The binder, a nanobody, covers a mostly helical face of a phage gp6-like head-tail connector protein from Bacillales, where aromatic and aliphatic side chains lie among several acidic ones.

Target sequence: MELETLKKHLKVSHSMEDDVIKDYYDWAEAEIKDSVSTSPTRNESFFKDNKIYERACVMLTAHYFEQRIAYSDVQLSEVNDSVTSAIQKLRGSYYES

Starting nanobody: QVQLQESGGGLVQAGGSLRLSCAVSGIPSNDYSLYWYRQAPGKQRELVAIILPSGGTHYADSAKGRFTISRDNTKNTVYLQMDNLKPEDTAVYYCNAFDGVRFYWGQGTQVTVSS

Predicted complex (target, then binder):
């Protein structure tokens, strides 16, 4: 996903955190793919142009980004039903896409 | 029922090393991703390192080349080896596990690096 599109989803209009946002998206991609399959021969083309995958990655990136505002004794634990639901949908279709 | 317990924090001189541990119970080994976050005084919390169930690892730029995340499946424990520590590494370090459904947090361990 292009950075400017990702920033629109995150509602970020400045460029001061572009490197962090790029890193968090790459980490989200790795996490979502691993949640679907841990196989060393994982079908990478399954994720290409996959809107459910892209949405899951954006939502998880937003979760990472929101952890930055957590206070010392309060943590944001709710990556929620949308990410979990997307992972379950991706798992269900993985073998046939 | 899921519990994460960090250990290995403390006071260390600049240039020194520490190994943080995150002992996980309630989730089978390799069924979760393990994240290390840190929060320095007056700073936003930042993601430092990840180890995936597949064994894949990722690092923040501030940690690359100095920190190593690893997993011991027999102990269900994830480590963060921190070398060549700098005063800027002073923070509370949190482990955070993701099992594909929920994130679980530890209580944090203090790392203080003196000059």

All structures here are predicted, and every effect on binding is a computed judgement of the modelled interface, with nothing measured. Residues are numbered sequentially along each chain, without an antibody numbering scheme. Each round makes its replacements in the template, meaning the best design up to that point.

## Round 1: position 54

S54->K replaces a CDR2 serine that touches target T38 and hydrogen bonds to target D34 through both backbone and side chain. The replacement is predicted to be damaging and is dropped. Lysine still reaches T38 but loses the bonds to D34, which probably explains the cost.

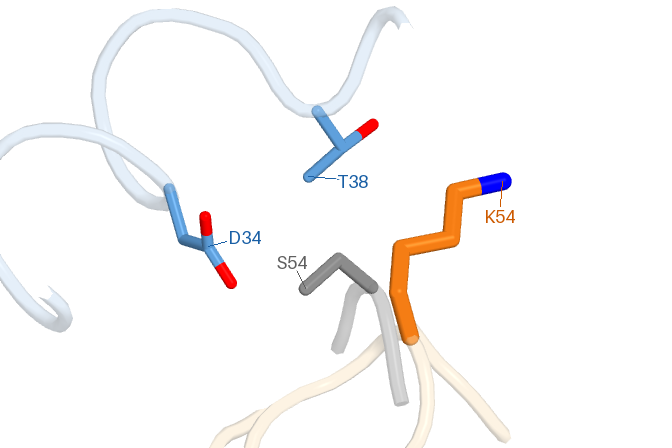
S54->K beside target D34 and T38, with the old side chain in gray, the new one in orange and target residues in blue. Dashes in these pictures mark polar contacts in a single prediction; the description keeps to bonds found in a majority of the models.

## Round 2: position 53

Next door, P53->R replaces a proline that only grazes target D34 and T38. The result is a predicted gain, and this design becomes the template. R53 makes a backbone hydrogen bond to D34, plausibly because it has the amide hydrogen that proline lacks. That bond appears to outweigh the like charge of target R91 nearby.

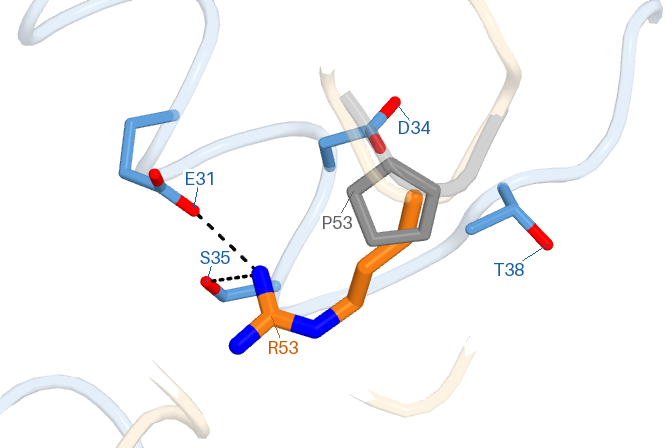
P53->R with target E31, D34, S35 and T38.

## Round 3: position 52

L52->F puts a ring in place of a CDR2 leucine lying against target A30, E31 and D34. This is a predicted loss, so leucine stays. Phenylalanine touches the same residues, while binder H58 loses target A30 and contacts shift around target L76 and S77. A larger, wholly nonpolar ring may fit awkwardly on this partly acidic patch.

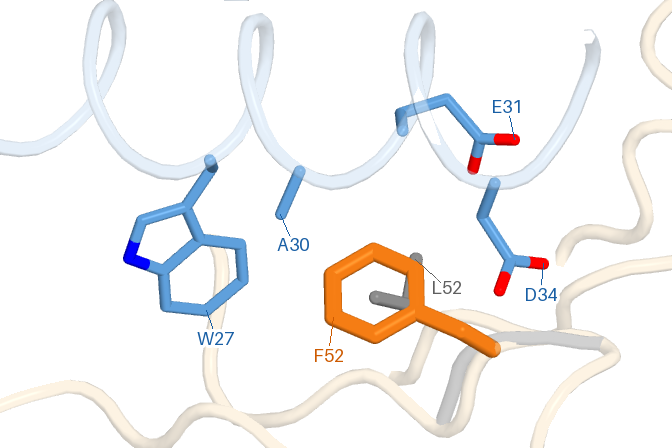
L52->F with target W27, A30, E31 and D34.

## Round 4: position 52

L52->Y replaces the same leucine over target A30, E31 and D34. It is predicted to be tolerated, and the template is unchanged. Tyrosine keeps A30 and E31, leaves D34, and hydrogen bonds to the backbone of target W27. Its hydroxyl may repay the cost of fitting a ring here.

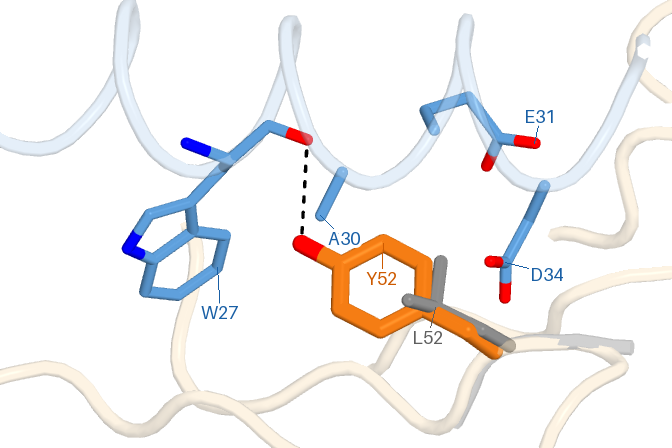
L52->Y with target W27, A30, E31 and D34.

## Round 5: position 98

In CDR3, F98->H replaces a phenylalanine resting against target E31 and I87. The replacement is predicted to be damaging and is not kept. Histidine hydrogen bonds to E31 but gives up the nonpolar contacts, suggesting that this site prefers hydrophobic bulk to a polar partner.

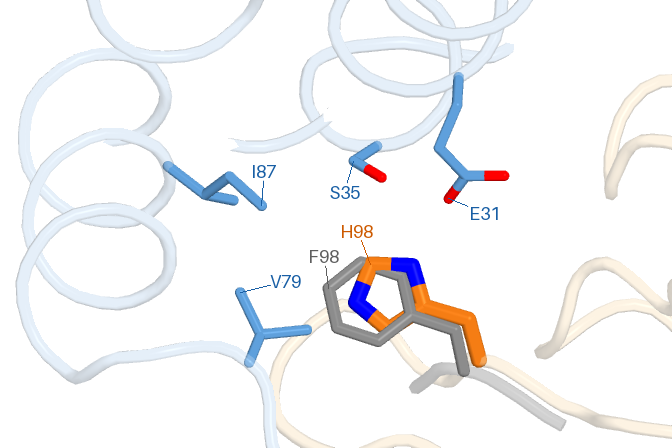
F98->H with target E31, S35, V79 and I87.

## Round 6: positions 54 and 98

S54->P and F98->L together replace the serine bonded to target D34 and the ring against target E31 and I87. A large predicted loss follows, and the template stands. L98 touches only E31. P54 sits against target D34 and T38 without hydrogen bonding, and binder R53 also loses its bond to D34. Proline may disrupt the loop's hold there, though this round alone cannot separate the replacements.

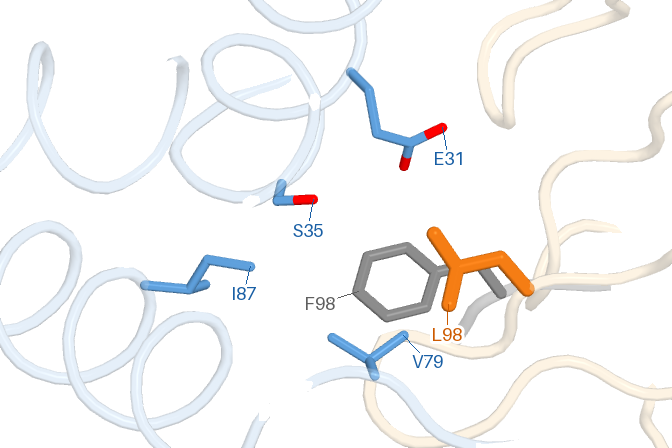
F98->L, one of the two replacements, with target E31, S35, V79 and I87.

## Round 7: position 98

F98->L now replaces the ring against target E31 and I87 by itself. It is predicted to be tolerated, with no gain to carry forward. Leucine keeps E31 and loses I87, so a smaller hydrophobic side chain seems sufficient. This points to S54->P, alone or in combination, as the source of the loss in round 6.

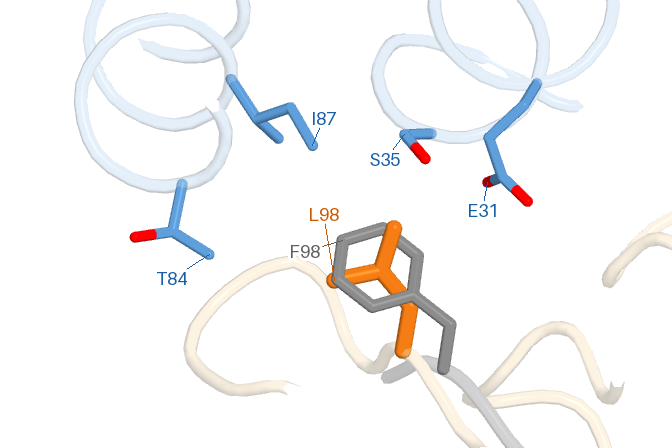
F98->L with target E31, S35, T84 and I87.

## Round 8: position 35

Y35->W enlarges a CDR1 tyrosine that hydrogen bonds to target E31 and Y64 and lies against the Y64 ring. The replacement is predicted to be severely damaging and is discarded. Tryptophan still touches Y64 but makes neither hydrogen bond. The missing hydroxyl is a likely cause, perhaps compounded by the extra bulk.

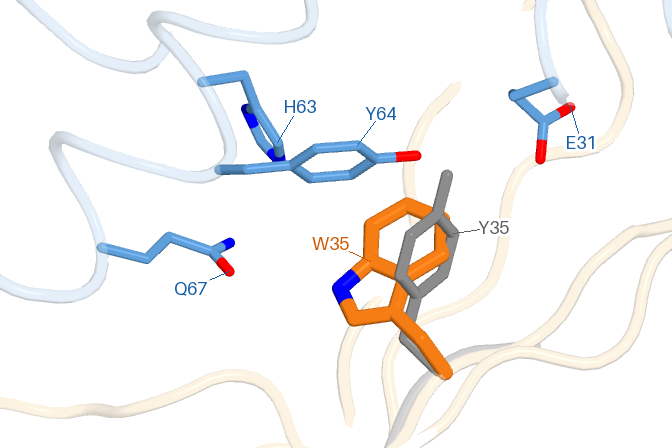
Y35->W with target E31, H63, Y64 and Q67.

## Round 9: position 100

G100->W adds a large side chain where a CDR3 glycine skims target T84, I87 and R91. Predicted binding is essentially unchanged, so glycine stays. Tryptophan meets target S35 and R91 and makes a backbone hydrogen bond to T84. However, binder V101 stops resting against T84 and binder W105 leaves target L76, so the changes may cancel.

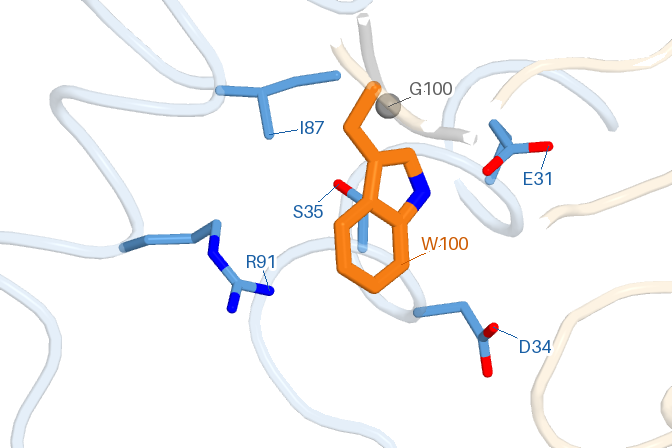
G100->W with target E31, D34, S35, I87 and R91.

## Round 10: position 59

Y59->F removes the hydroxyl from a CDR2 tyrosine in only marginal contact with target W27. It is predicted to be tolerated and is not adopted. Phenylalanine is just as peripheral, so the hydroxyl probably contributes little to the interface.

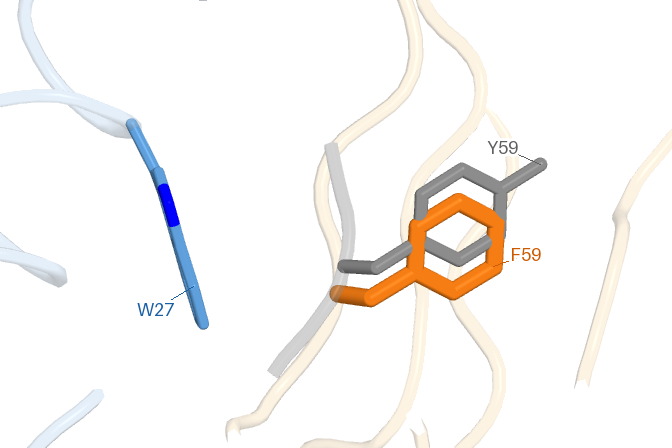
Y59->F beside target W27.

## Round 11: positions 52 and 58

L52->Y and H58->R are combined in CDR2, where the leucine covers target A30, E31 and D34 and the histidine touches target W27 and A30. The pair is predicted to be advantageous and becomes the template.

Y52 keeps the leucine's contacts and bonds to the W27 backbone. R58 stays against W27 and forms a salt bridge with target D26. Since L52->Y alone was neutral, the salt bridge is the likelier source of the gain, but arginine is never tried alone and the two may cooperate.

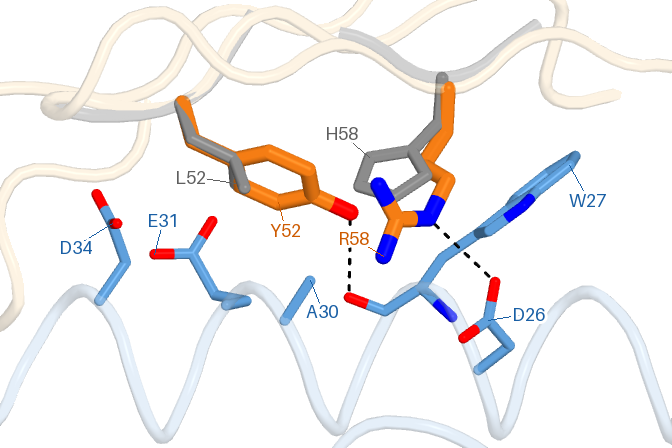
L52->Y and H58->R with target D26, W27, A30, E31 and D34.

## Round 12: position 104

Y104->F alters a CDR3 tyrosine that brushes target L76. The prediction is neither gain nor loss, and tyrosine remains. Phenylalanine has no lasting contact with the target, consistent with a position that contributes little.

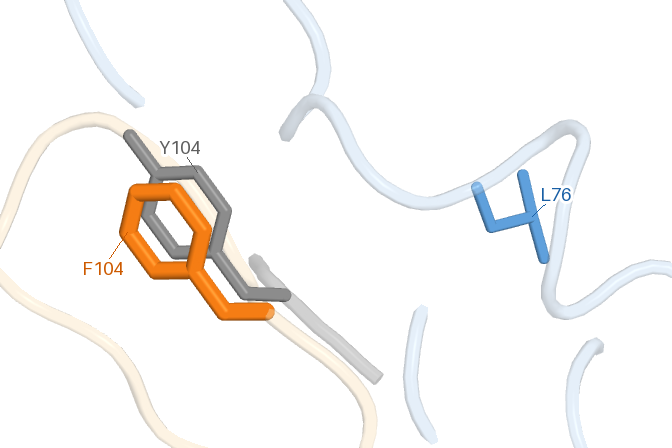
Y104->F beside target L76.

## Round 13: position 54

S54->G strips the side chain from the serine that bonds to target D34 and touches target T38. The replacement is predicted to be tolerated, leaving the template as it is. Glycine loses the side-chain contacts but keeps the backbone hydrogen bond to D34. Lysine and proline both lost that bond, so it seems to matter more than the serine hydroxyl.

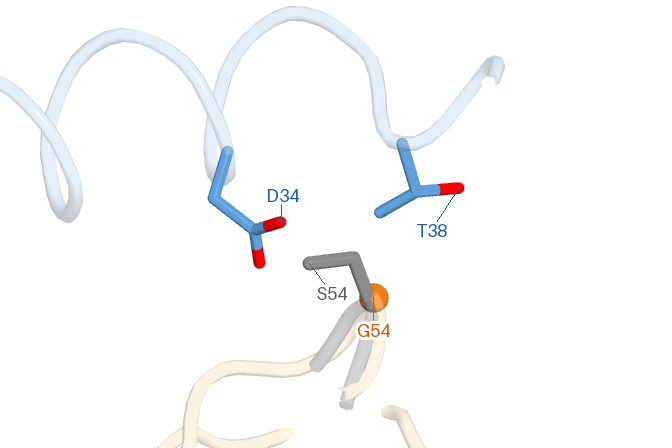
S54->G with target D34 and T38.

## Round 14: positions 54 and 98

S54->R and F98->E put charges in place of the serine at target D34 and T38 and the ring at target E31 and I87. The pair gives a large predicted loss and is rejected. The nanobody cannot be placed reliably, so no new contacts can be read. Glutamate might repel E31, and arginine might disturb the loop as lysine seemed to, but their effects cannot be separated.

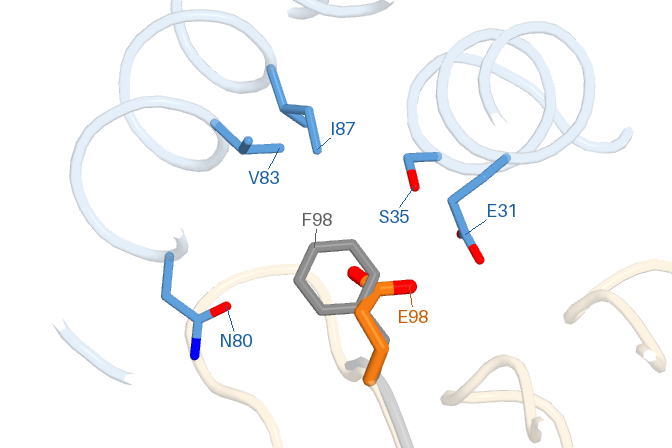
F98->E, with the variant laid onto the template's pose, among target E31, S35, N80, V83 and I87.

## Round 15: position 50

I50->V shortens a CDR2 isoleucine that rests on target W27. This is predicted to be tolerated, and isoleucine is retained. Valine still touches W27, and binder Y35 now reaches it too, so either branched hydrophobic side chain appears adequate.

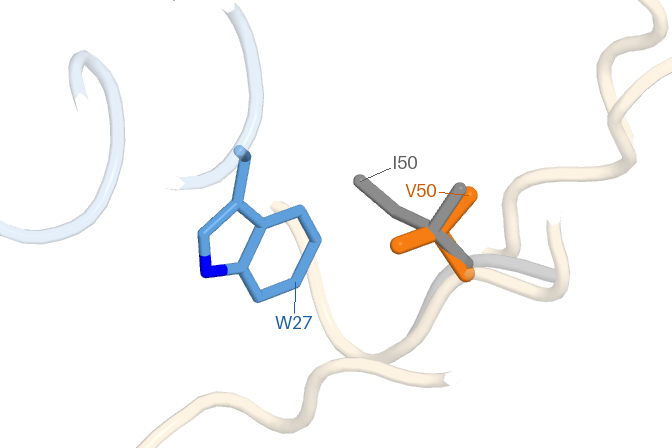
I50->V beside target W27.

## Round 16: position 102

R102->S replaces a CDR3 arginine in glancing contact with target S77. Predicted binding stays level, so the template does too. Serine makes no persistent target contact, suggesting that the arginine's length and charge add little here.

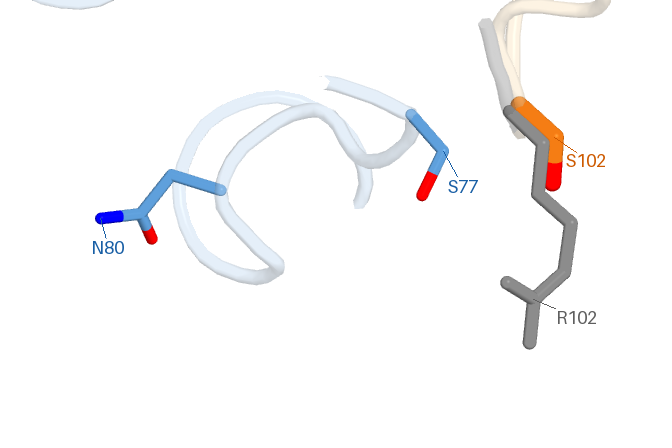
R102->S with target S77 and N80.

## Round 17: positions 35 and 52

Y35->F and Y52->A change two tyrosines. The first bonds to target E31 and Y64, while the second bonds to the target W27 backbone and covers A30, E31 and D34. Together they are predicted to be severely damaging and are dropped. No dependable binding arrangement emerges. Losing the Y35 hydroxyl would fit round 8, but alanine also removes most of the contact surface at 52, so neither can be blamed alone.

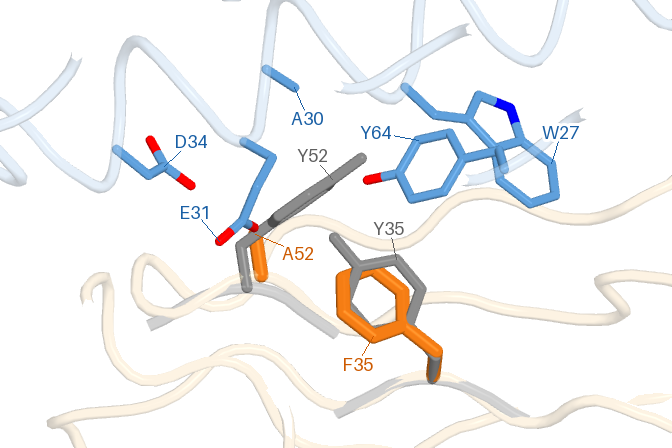
Y35->F and Y52->A with target W27, A30, E31, D34 and Y64.

## The resulting design and its target

The best design is the round 11 template, carrying L52->Y, P53->R and H58->R. It shows a large predicted gain over the start, with moderate confidence in the modelled interface.

Final nanobody: QVQLQESGGGLVQAGGSLRLSCAVSGIPSNDYSLYWYRQAPGKQRELVAIIYRSGGTRYADSAKGRFTISRDNTKNTVYLQMDNLKPEDTAVYYCNAFDGVRFYWGQGTQVTVSS

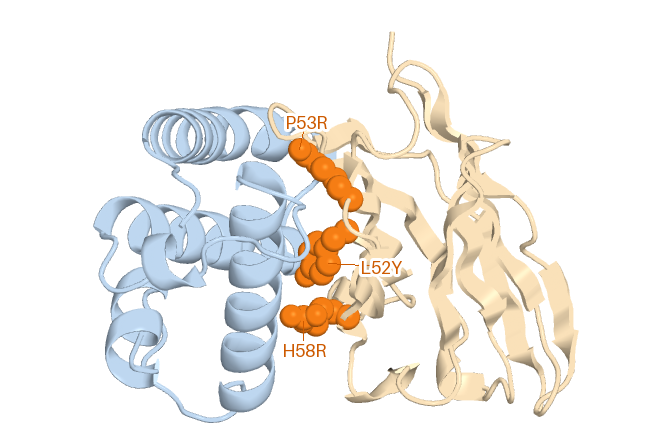
The final complex, with the target in pale blue, the binder in pale orange and side chains that differ from the start as orange spheres.

The predictions favor a binder that covers the target's nonpolar surfaces while pairing with the acids among them. At binder 35 they favor tyrosine, bridging target E31 and Y64. At 53 and 54 they favor backbone hydrogen bonds to target D34, with arginine at 53 and serine or glycine at 54. Arginine at 58, reaching target D26, is favored alongside tyrosine at 52.

Hydrophobic side chains suit binder 50, against target W27, and binder 98, near target E31 and I87. Binder 59, 100, 102 and 104 each accept the replacement tried without benefit. Binder Y37, Q44, R45, L47, F103 and W105 also contact the target but are never varied, so their preferences are unknown.

The predictions argue against tryptophan at binder 35, phenylalanine at 52, lysine or proline at 54, and histidine at 98. They also disfavor charging 54 and 98 together, or pairing phenylalanine at 35 with alanine at 52.